The site on this carrier domain-containing protein poses a mixed chemical problem: acidic side chains, which are costly to strip of water, lie among hydrophobic groups and exposed loop backbone. The binder is a 115-residue nanobody.

Target sequence: MGLDSVEIVVETEKRLGITISNKNAEKTEKVQELYDCAWKYVEAKQNADPSINKLSKKEVEEIVLQVLYEITGVEKEAITSEKSIASDLGID

Starting nanobody: QVQLVESGGALVQPGGSLRLSCAASGFTVRLYGMRWYRQAPGKEREWVAGMGIHSSGKSYEDSVKGRFTISRDDARNTVYLQMNSLKPEDTAVYYCNVYRRSEYWGQGTQVTVSS

Co-folded model of the target and the binder:
């Protein structure tokens, strides 16, 4: 996982208030896998504390997409779910 | 305040080359994804190339791959677009772009490719 990939995960964690294990972060090769990983942690957090404002899966995906947009320099419309974060978005 | 200033646009014959510059102030270019867009007369602005933070990671729209190269000079806080093998369809105003809390655009630089 290159430096930009680490920063994608760290910024995702920061914006969503979650901590993604290294094991699970290493499994996120495609954009959809990062969405699903982030959602898994957010859903668990929200189930554990019913007093917090709840995000939908779509809202979580929008936050992750914004992170990818800010870091990669790729326009949002080109960041589709099947893209490889490393090879298709130019992240080493 | 964030400011982007493009330069280097010119009239060039087909097959020629140009290098565009985007001088940035108010932020450090290395810390943000940087983008080039272009807008031809009567068309919507389209993404051309992008460069990720900290890395050599670079992405290109299909019609410019192999001809255009985005690069960055951190000491000058400047992003470049090297354009080779220029074609008439590359004629457009070229803009650089950053998202830093909001979208910022330069004023653009005109590239005209004609025989």

Numbering is sequential along each chain and follows no antibody scheme. All structures and outcomes are computed predictions, untested by experiment.

Initially, CDR1 and CDR3 meet target Y69 and E70, the framework covers target G73 to E75, and CDR2 reaches target D4, E7, I71 and T72. Each variant is made from the best design so far, called the working design. Residues belong to the nanobody unless marked as the target's.

## Variant 1

Next to the starting design, the G50→A, G57→N variant is predicted to bind far worse. These CDR2 glycines originally graze the target, G50 at target T72 and G73, and G57 at target G90. The variant cannot be placed reliably, so crowding is only a possible explanation.

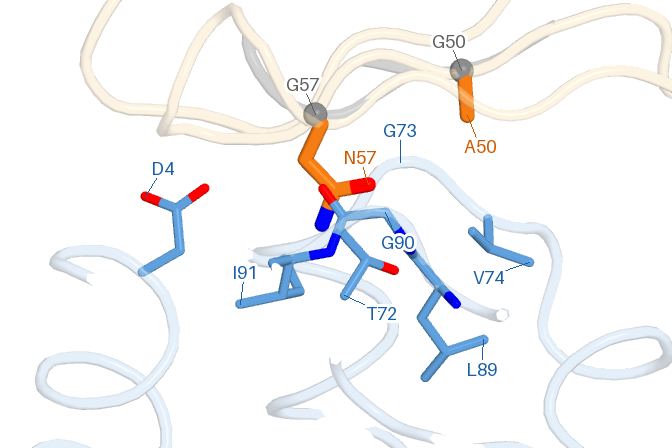
G50→A and G57→N overlaid on the earlier pose, with old side chains gray, new ones orange and target residues, including G73 and G90, blue. Throughout, dashed lines are the polar contacts of just the one model drawn; a bond that most other predictions lack is treated as absent in the text.

## Variant 2

For G33→A with G52→R, predicted binding increases. The glycines' backbone hydrogen bonds to target E70 and T72 disappear, as does H54's contact with target L3. However, A33 in CDR1 meets target I71, while R52 in CDR2 forms a salt bridge with target D4 and lies against target T72, L89 and G90. Charge pairing and added packing plausibly outweigh the losses. Both mutations are kept.

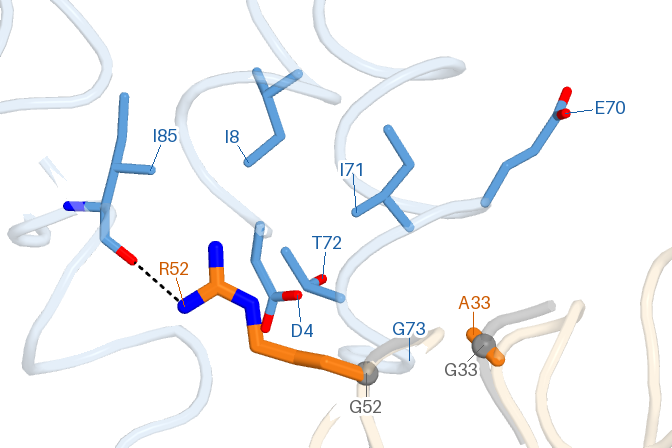
G33→A and G52→R beside target D4, I71 and T72.

## Variant 3

The R35→K, R52→N variant, set against the working design, is a far weaker predicted binder. R35 in CDR1 had hydrogen-bonded to the backbone of target Y69, and R52 had paired with target D4. No dependable pose emerges, perhaps because lysine has less reach and asparagine lacks charge.

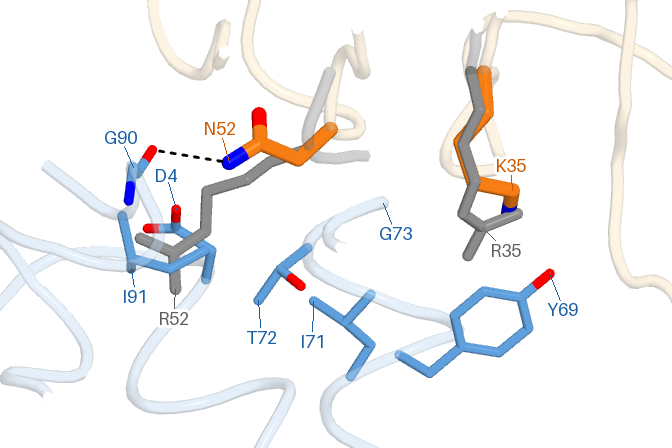
R35→K and R52→N near target D4, Y69 and G73.

## Variant 4

With G50→S and I53→R in CDR2, the nanobody is predicted to bind worse. R53 replaces packing against target E7 with a salt bridge, and S50 gains a hydrogen bond to the backbone of target G73. Meanwhile, R35 and framework W47 lose their bonds to target backbone, which may cost more. Neither mutation is kept.

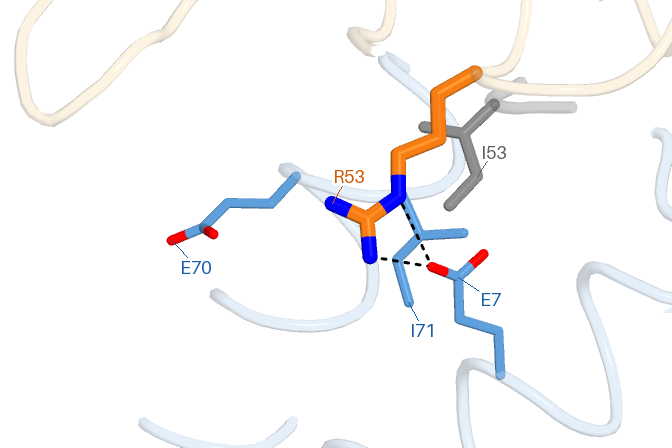
I53→R with target E7, E70 and I71.

## Variant 5

Computed binding falls sharply with Y99→E and E103→R in CDR3. E99 hydrogen-bonds to target Q66 and Y69, but puts negative charge near target E70, where the ring had rested. R103 loses the glutamate's bond to target Y69. Repulsion and lost contact may both contribute.

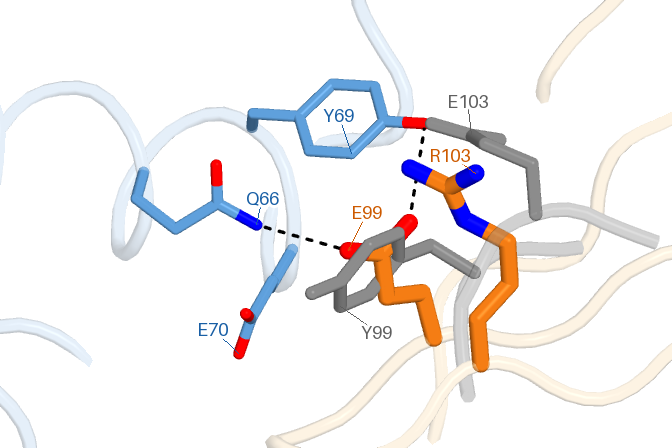
Y99→E and E103→R beside target Q66, Y69 and E70.

## Variant 6

The I53→R, E103→D variant is a stronger predicted binder than the working design and replaces it. R53 adds a salt bridge to target E7 while keeping the backbone bond to target I71, and D103 preserves the contacts with target Y69. Since variant 4 shares R53, its setback may stem from S50, although D103 also differs.

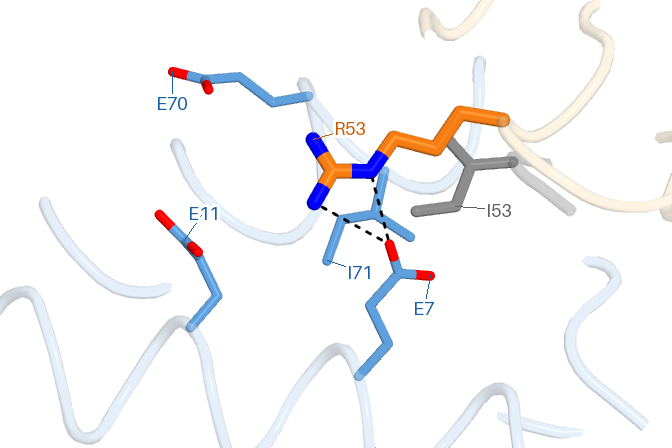
I53→R among target E7, E11 and I71.

## Variant 7

Relative to the new working design, R52→L with S59→R is predicted to bind far worse. Leucine cannot reproduce R52's salt bridge to target D4, and arginine adds bulk where S59 in CDR2 skims target D88 to G90. Either could matter, but the pose is too uncertain to tell.

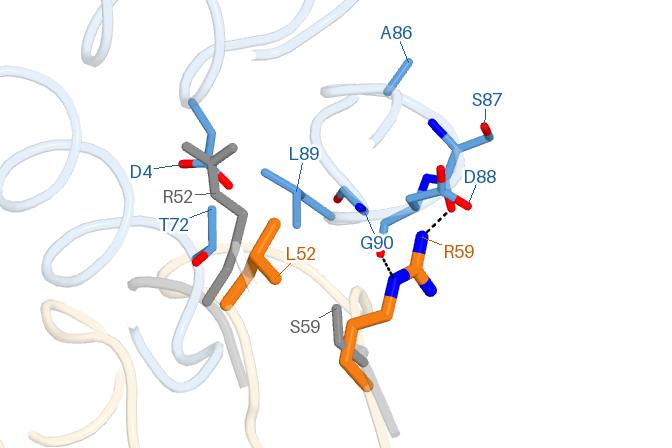
R52→L and S59→R near target D4, D88 and L89.

## Variant 8

For R52→S with R53→L, modelled binding decreases. S52 hydrogen-bonds to target D4, L53 still holds target I71, and S59 gains a bond to target L89. Yet the salt bridges to target D4 and E7 vanish, along with H54's bond to the latter, suggesting that neutral contacts substitute poorly here.

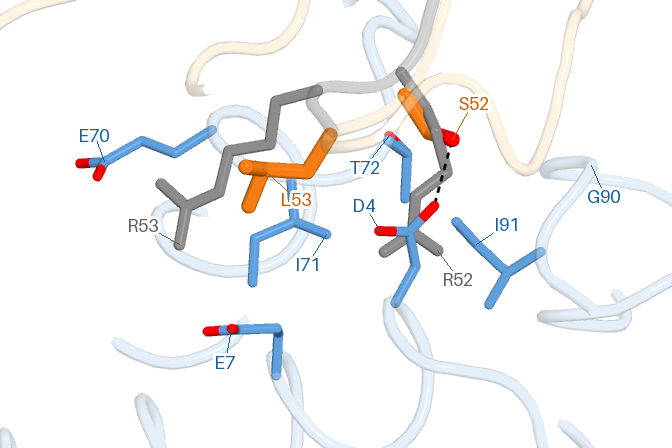
R52→S and R53→L with target D4, E7 and I71.

## Variant 9

The S55→R, R100→I variant is a stronger predicted binder and becomes the working design. In CDR2, R55 turns a glancing contact with target D4 into a salt bridge. Position 100 in CDR3 makes no lasting contact before or after, though neighboring Y99 gains a hydrogen bond to target Q66. The bridge is a plausible cause, but I100 could act indirectly.

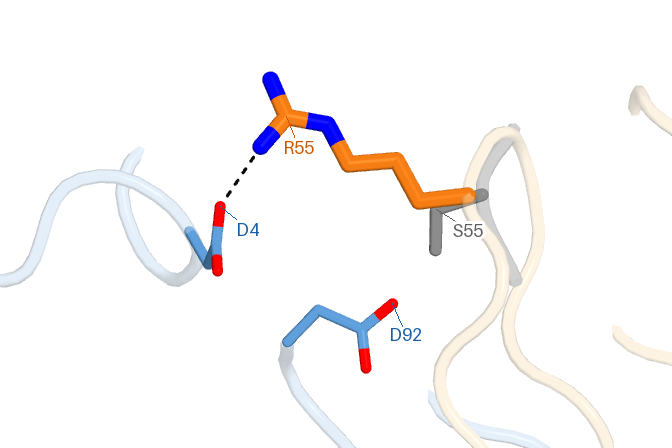
S55→R beside target D4 and D92.

## Variant 10

Next to the working design, G50→N with S59→A is expected to bind far worse, and its placement is unresolved. Alanine lacks the hydroxyl through which S59 bonds to the backbone of target L89. Asparagine may crowd target G73, consistent with the earlier replacements of G50.

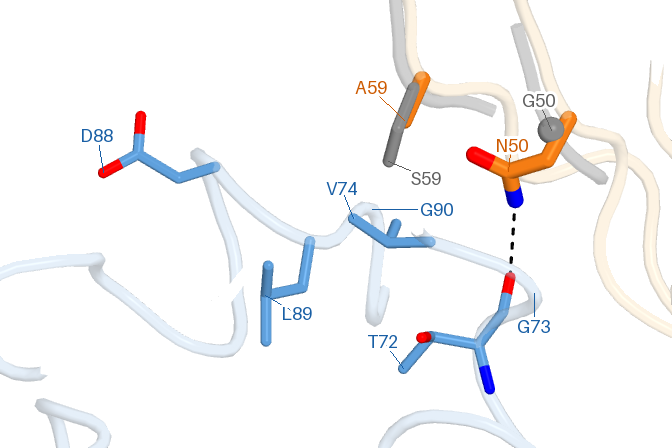
G50→N and S59→A near target G73 and L89.

## Variant 11

The predicted effect of Y99→H with D103→L is a large decrease in binding. H99 still rests against target Y69 and E70 but loses the hydrogen bond to target Q66. L103 only brushes target Y69, to which aspartate had bonded. Packing alone appears insufficient for CDR3.

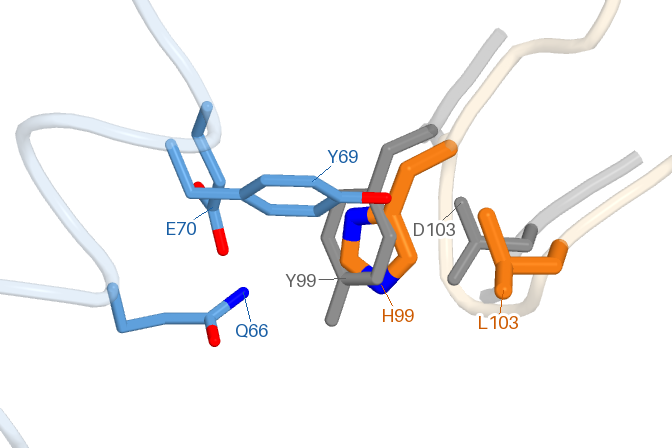
Y99→H and D103→L with target Q66, Y69 and E70.

## Variant 12

The G57→F, D103→T variant is a weaker predicted binder than the working design. F57 covers target D88 to G90, more than glycine reached, but T103 disengages from target Y69. Bonds from H54 to target E7 and from Y99 to target Q66 also disappear. The added packing apparently fails to compensate.

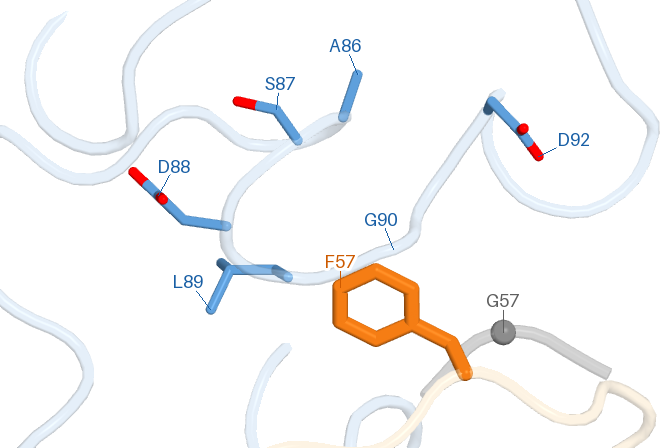
G57→F beside target D88, L89 and G90.

## Variant 13

With R52→F and Y99→L, the nanobody is predicted to bind far worse. In the working design, R52 now pairs with target E7 and bonds to the backbone of target D4, while Y99 bonds to target Q66. Neither nonpolar replacement offers that chemistry, though no trustworthy pose confirms this explanation.

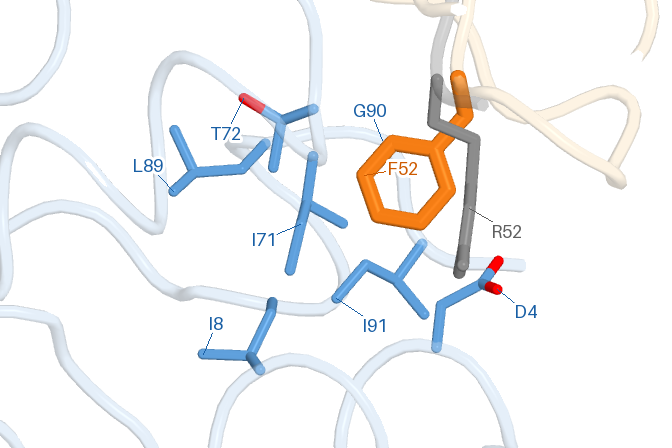
R52→F among target D4, I71, T72 and I91.

## Variant 14

For R52→K with S56→W in CDR2, computed binding decreases. K52 keeps similar packing and forms salt bridges with target D4 and E7, but lacks arginine's bond to the backbone of target D4. Neither residue at position 56 engages the target persistently. These contacts do not clearly explain the decline.

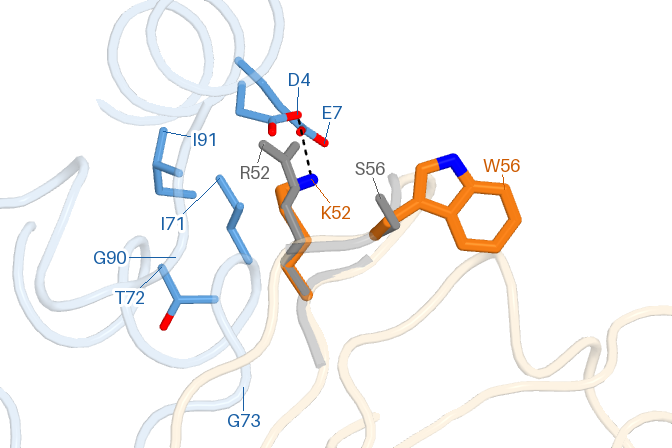
R52→K and S56→W with target D4, E7 and T72.

## Variant 15

Set against the working design, the A33→N, H54→N variant is a far weaker predicted binder, with no settled pose. A33 lies lightly against target Y69 to G73, where asparagine may not fit. Replacing H54 in CDR2 could also sacrifice its hydrogen bond to target E7.

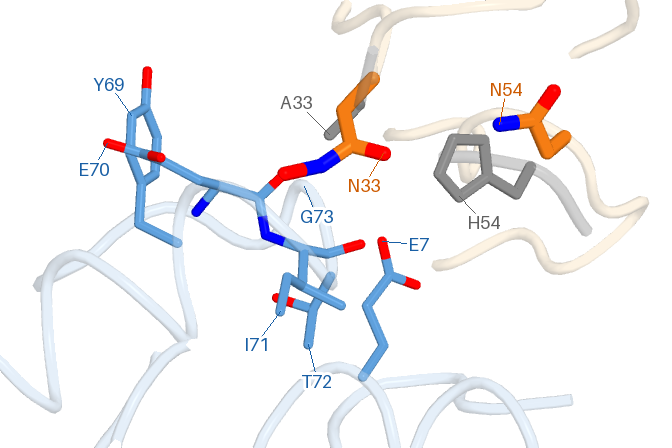
A33→N and H54→N near target E7, E70 and I71.

## Variant 16

The A33→R, D103→E variant is modelled to bind far worse than the working design and cannot be positioned with confidence. Glutamate at 103 bonded to target Y69 in earlier designs, as aspartate does, so bulk at position 33 is the likelier, though unisolated, cause.

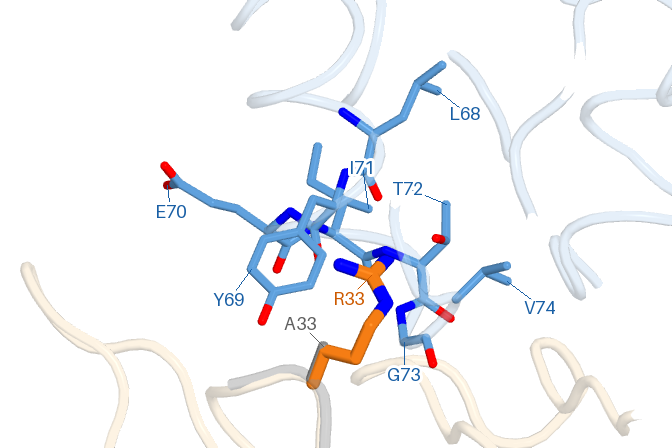
A33→R overlaid on the earlier pose beside target Y69 to G73.

## Variant 17

Predicted binding drops steeply with R35→V and M51→Q. Valine cannot supply R35's hydrogen bonds to the backbone of target Y69 and G73. M51 in CDR2 has only marginal contact with target T72 and G73, so glutamine might act through loop shape. The variant's own contacts are uncertain.

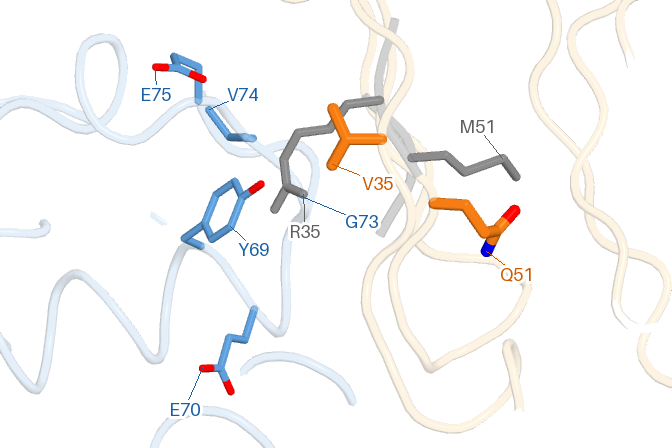
R35→V and M51→Q with target Y69, G73 and V74.

## Variant 18

The G57→D, D103→Q variant is a far weaker predicted binder than the working design. Unlike glycine, D57 bonds to the backbone of target D92, but it brings negative charge near target D4. Q103 retains the bond to target Y69, while Y99 loses its bond to target Q66. Repulsion plausibly contributes.

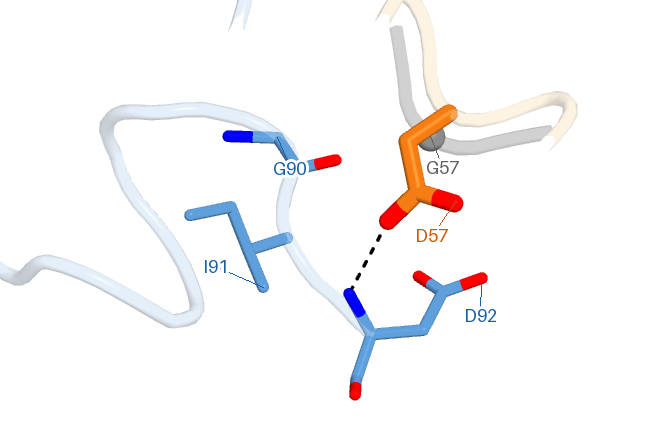
G57→D beside target G90, I91 and D92.

## What the predictions favor

The best design is variant 9, which carries G33→A, G52→R, I53→R, S55→R, R100→I and E103→D. It has a confidently modelled interface and is predicted to bind far better than the start.

Final sequence: QVQLVESGGALVQPGGSLRLSCAASGFTVRLYAMRWYRQAPGKEREWVAGMRRHRSGKSYEDSVKGRFTISRDDARNTVYLQMNSLKPEDTAVYYCNVYIRSDYWGQGTQVTVSS

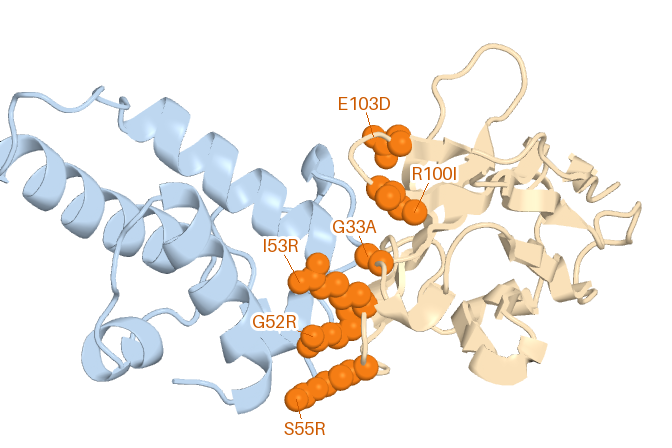
The final complex, with the target pale blue, the nanobody pale orange and side chains that differ from the start as orange spheres.

The predictions favor a positively charged CDR2 facing target D4 and E7, with arginines at 52, 53 and 55 and a hydrogen-bonding H54. R35, W47 and S59 donate hydrogen bonds to target backbone, while framework Y37 engages target E75. At the target helix bearing Q66, Y69 and E70, they favor tyrosine at 99, which both packs and hydrogen-bonds, and an acidic residue at 103.

Because mutations come in pairs, these individual preferences remain inferences. They argue for keeping positions 33, 50 and 57 small, preserving the polar anchors, and avoiding negative charge beside target D4 or E70.